Researcher: The target is a lysine-specific metallo-endopeptidase domain-containing protein from Agaricomycetes. Its site spans strands, loops and helical patches.

Target sequence: MFSSSLRATLVALCLSAISASATSELTLKVSGPEAATGVDNLRVKTTFINTGDETLHLLNDPRSSLTSTATDSFRITSSSGATPAFNGLKIKYSPSVAAKLNSSSITTVLTPGQSIDVEHDLSVAYNFTNSGEDLYDIEANNKFFLVNPDTLEVSEISAKQDASHQAKLTGTLSVARSSGLEKRASFVGCSSTEQSQINSAITAAQNYANSARDYLSSHTSSTTRYTTWFGTYTSSRHSTVLSHFTNIASQGYSGYTYDCTCTEEGVFAFVNLNQFGTIHLCPVFWEVSTTGTDSKGGTLIHESTHFTQLAGTDDHVYGQSGAQSLARSNPDQAIDNADSHEYFAENNPAQS

Starting minibinder, 94 residues: DDFDYMSDDDEQYLDSLYSQFLMYMGRMRRRRRSRLRPPPDRGSSREEMERRLRELEEELEELEEESDDDDDEPAKEALRRMIAKMREILERNR

Modeller: The binder meets this site with its first helix and the following loop. All structures and outcomes here are model predictions, plausible but unmeasured.

Researcher: Does editing binder aspartate 15 to asparagine and methionine 23 to arginine enhance binding?

Modeller: No, predicted binding falls sharply. Asp15 formed a salt bridge with target Arg177, and Met23 lay against target Ile91, Glu264 and Phe270. The variant cannot be placed reliably; losing the bridge or putting charge on a partly hydrophobic patch could be responsible.

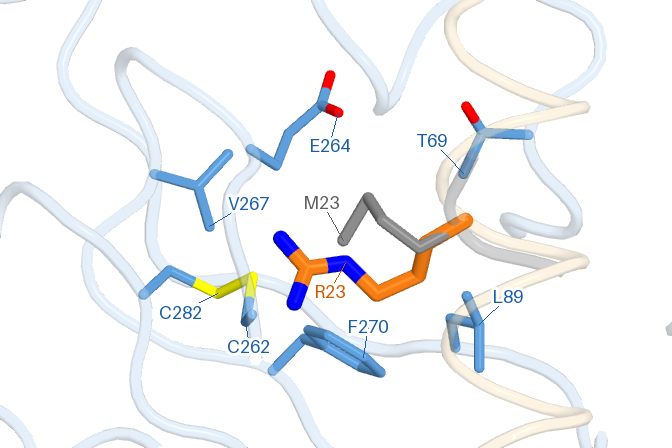
Methionine 23 to arginine, overlaid on the earlier pose, with the old side chain gray, the new orange, and target residues including Glu264 and Phe270 blue. Throughout, dashed lines are the polar contacts of just the one model drawn; the discussion ignores those that don't recur across predictions.

Researcher: Should arginine 32 to leucine with proline 38 to arginine keep, gain or lose binding?

Modeller: It is likely to lose binding. Leu32 preserves the backbone hydrogen bond to target Arg43. Arg38 touches target Ala176 and Arg177 as proline did, but may repel the latter. Binder Leu36 also leaves target Val124.

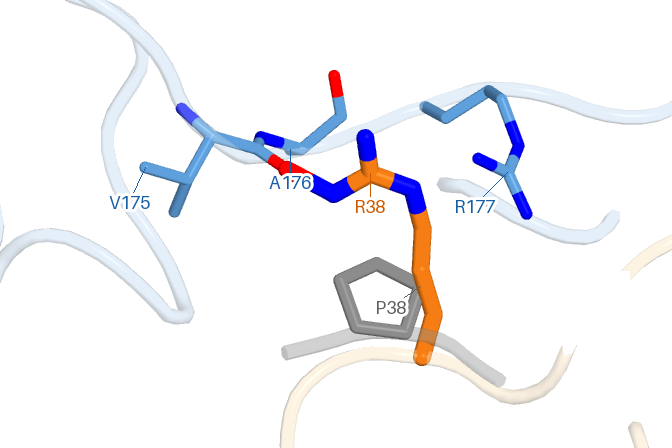
Proline 38 to arginine, beside target Val175, Ala176 and Arg177.

Researcher: Would leucine 22 to valine with arginine 29 to glutamine be preferred over the working design?

Modeller: No, the working design, still the original, is predicted to bind better. The shorter Val22 reaches target Leu89 and Val124 but no longer Ala70, and Gln29 gives up the hydrogen bond to target Thr108.

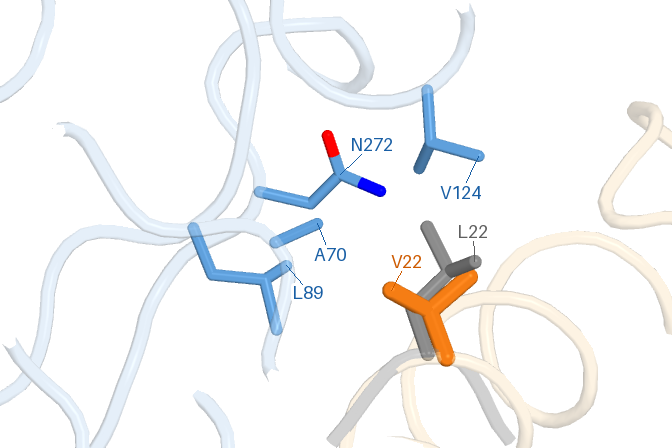
Leucine 22 to valine, near target Ala70, Leu89 and Val124.

Researcher: Will serine 16 to proline with arginine 32 to serine bind worse?

Modeller: Yes, worse in the prediction. Ser16's hydrogen bond to target Asp259 disappears, as does Arg32's backbone bond to target Arg43. Proline, lacking an amide hydrogen, may also distort the helix.

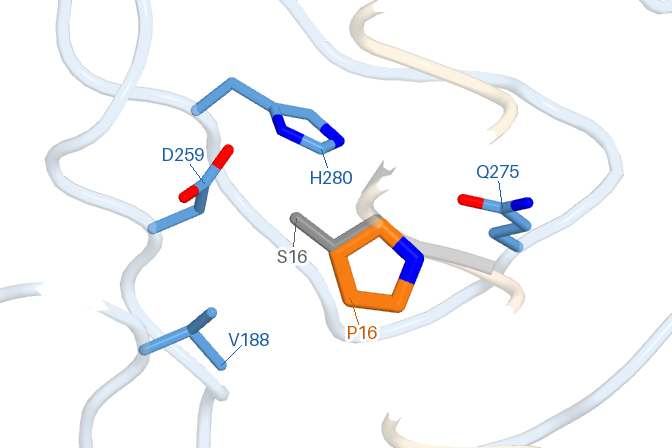
Serine 16 to proline, near target Val188, Asp259 and His280.

Researcher: Does methionine 23 to leucine with arginine 33 to leucine enhance binding?

Modeller: Yes, predicted binding improves, and both edits enter the working design. Leu23 loses a backbone hydrogen bond to target Thr69 but adds target Leu89 to methionine's packing partners. Arg33 only grazed target Arg43; Leu33 bonds to it through the backbone and lies against it and target Glu119, His120 and Asp121. Broader packing at either position may explain the gain.

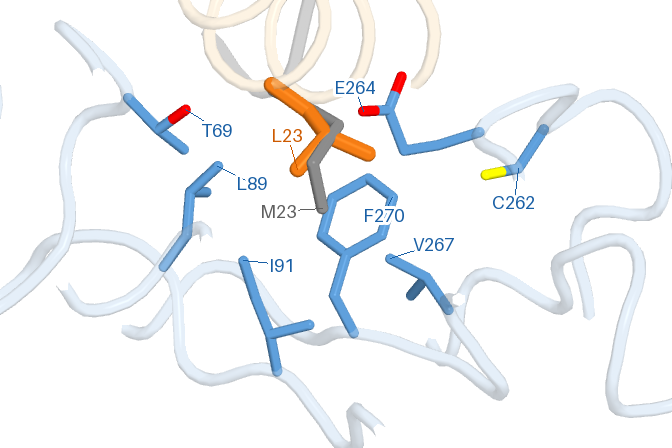
Methionine 23 to leucine, among target Leu89, Ile91, Glu264 and Phe270.

Researcher: Is glutamate 11 to aspartate with arginine 29 to methionine expected to keep, gain or lose binding?

Modeller: It is likely to lose a great deal. Asp11 retains the salt bridge to target Arg177, while Met29 trades a faint touch on target Asn60 for packing against Leu66, Thr67 and Val118. That hardly explains the drop, though contacts vanish elsewhere, including binder Gln12's hydrogen bond to target Ala185.

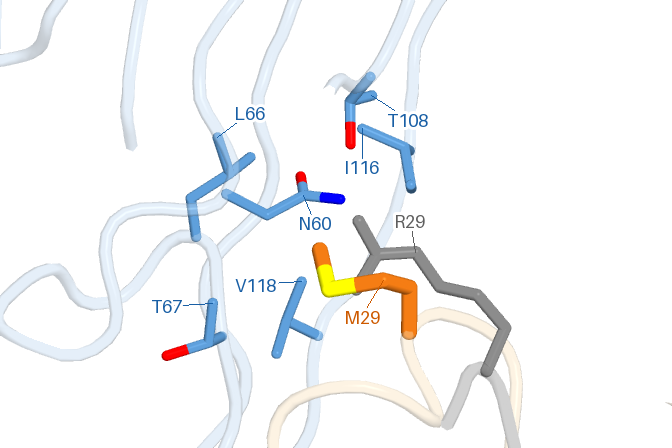
Arginine 29 to methionine, near target Leu66, Thr67 and Val118.

Researcher: Would glutamate 11 to isoleucine with serine 16 to asparagine be preferred?

Modeller: Yes, it is predicted to bind better, and both edits stay. Ile11 exchanges the salt bridge with target Arg177 for hydrophobic contact with target Leu181, which binder Asp8 now meets too. Asn16 drops the hydrogen bond to target Asp259 and rests against target His280. The new contacts apparently outweigh the polar ones lost.

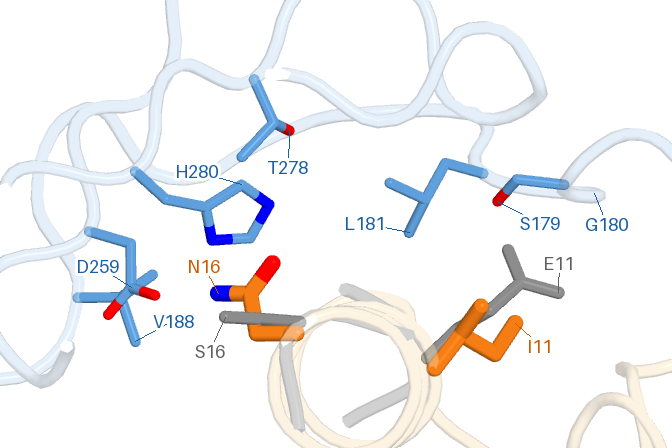
Serine 16 to asparagine and glutamate 11 to isoleucine, with target Leu181, Asp259 and His280.

Researcher: Is asparagine 16 to histidine with arginine 32 to tyrosine going to bind worse?

Modeller: Yes, far worse, as modelled. His16 leaves target His280 to touch target Val188 and hydrogen-bond with Asp259 and Thr261. Tyr32 finds no stable partner where arginine brushed the target. Binder Asp8 loses bonds to the backbone of target Glu182 and Lys183, so local gains may carry a cost further along the helix.

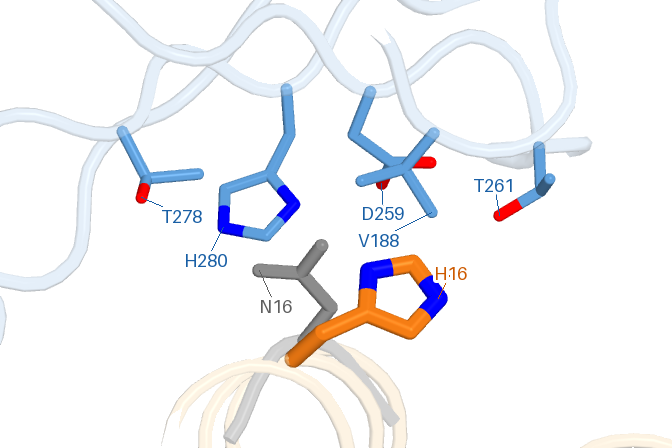
Asparagine 16 to histidine, near target Val188, Asp259 and Thr261.

Researcher: Does isoleucine 11 to alanine with arginine 35 to threonine enhance binding?

Modeller: No, it reduces predicted binding. Ala11 scarcely reaches target Leu181, presumably being too small, and Thr35 lacks arginine's hydrogen bonds to target Asn41 and the Asp40 backbone.

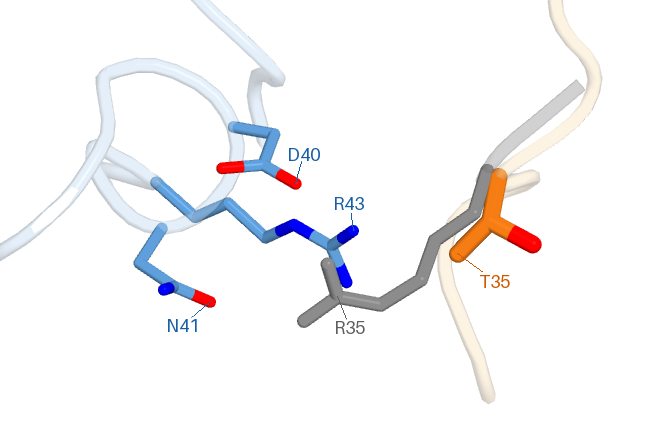
Arginine 35 to threonine, beside target Asp40, Asn41 and Arg43.

Researcher: Should glutamine 20 to leucine with aspartate 71 to glutamate keep, gain or lose binding?

Modeller: It is likely to gain, so both edits carry forward. Leu20 swaps hydrogen bonds to target Asp259 and Thr261 for packing against Cys262 and Phe270, suitable partners for a nonpolar side chain. In the binder's third helix, the longer Glu71 still touches target Ser105 and adds a hydrogen bond to it. This step cannot separate their contributions.

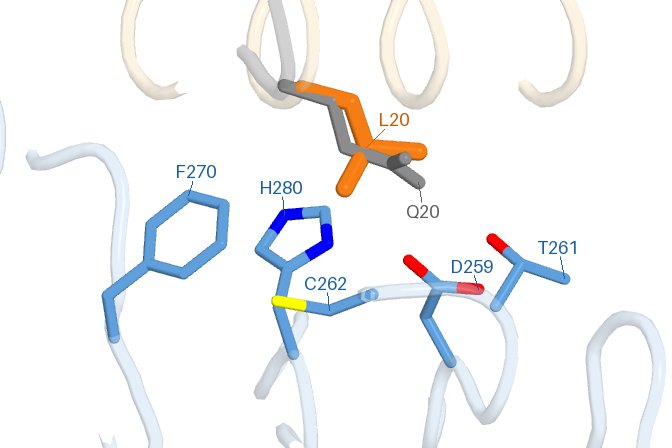
Glutamine 20 to leucine, near target Asp259, Cys262 and Phe270.

Researcher: Would leucine 22 to glutamine with aspartate 41 to arginine be preferred?

Modeller: No, the working design is expected to bind better. Polar Gln22 only skims target Leu89 and Val124, where leucine packed. Arg41 stays against target Arg177, but reversing the charge removes their salt bridge.

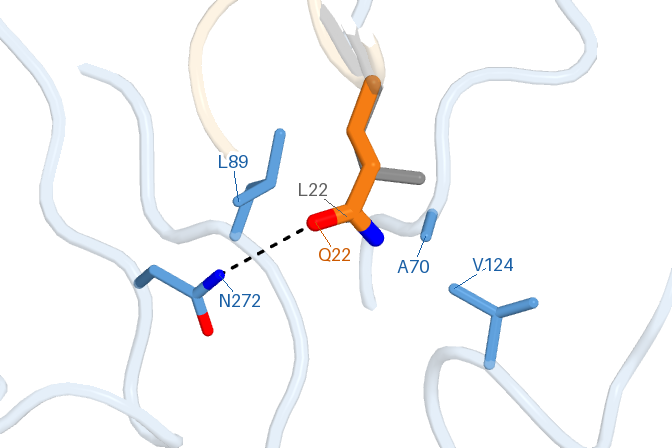
Leucine 22 to glutamine, near target Leu89 and Val124.

Researcher: Will methionine 25 to glutamate with arginine 29 to serine bind worse?

Modeller: No, predicted binding is about equal, and the working design stands. Neither new residue holds a target contact. Met25 merely brushed target Ser68, but Arg29 hydrogen-bonded to target Thr108 and the Leu66 backbone. Those bonds seem dispensable, or offset by binder Leu33's new contacts with target Ser68 and Glu119.

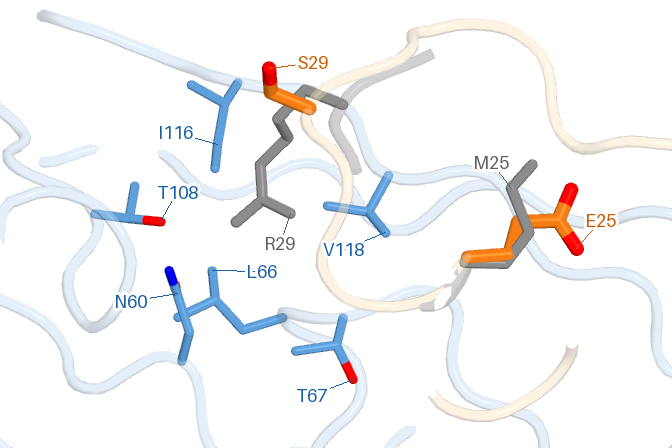
Arginine 29 to serine and methionine 25 to glutamate, with target Leu66 and Thr108.

Researcher: Does leucine 23 to asparagine with arginine 27 to glutamate enhance binding?

Modeller: No, predicted binding drops steeply, leaving no dependable pose. Leu23 sat against target Glu264 and Phe270, and Arg27 formed a salt bridge with that glutamate. Asparagine probably sacrifices hydrophobic packing, while Glu27 would face a like charge.

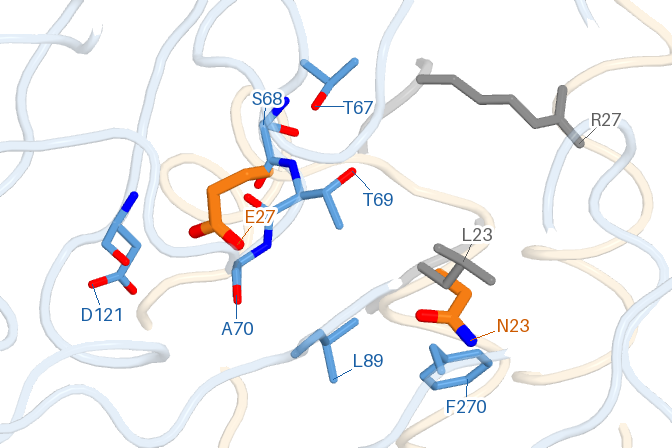
Leucine 23 to asparagine and arginine 27 to glutamate, overlaid on the earlier pose, with target Ser68, Leu89 and Phe270.

Researcher: Which design is best overall?

Modeller: The one carrying Ile11, Asn16, Leu20, Leu23, Leu33 and Glu71, predicted to bind far better than the start.

Final sequence: DDFDYMSDDDIQYLDNLYSLFLLYMGRMRRRRLSRLRPPPDRGSSREEMERRLRELEEELEELEEESDDDEDEPAKEALRRMIAKMREILERNR

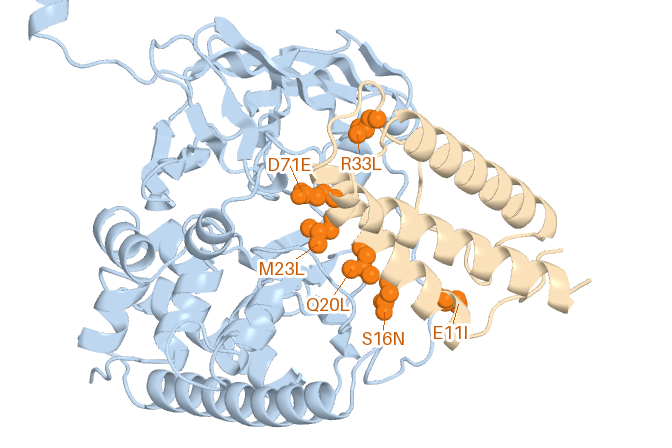
The final complex, with the target pale blue, the binder pale orange and side chains that differ from the start as orange spheres.

Researcher: What does this target want from a binder?

Modeller: Because edits came in pairs, individual preferences are inferences. The predictions favor hydrophobic side chains along the binder's first helix: Ile11 against target Leu181, Leu20 and Leu23 around target Phe270, and Leu22 against target Leu89 and Val124. They also favor binder Asn16 beside target His280, Leu33 along the target's Glu119 to Asp121 strand, and Glu71 reaching target Ser105.

Favored charges are complementary, with binder Asp15 and Asp41 at target Arg177, and binder Arg27 at target Glu264. The predictions argue against removing or reversing those charges, and against polar residues at binder positions 22 and 23, shorter ones at 11 and 22, proline or histidine at 16, and arginine at 38.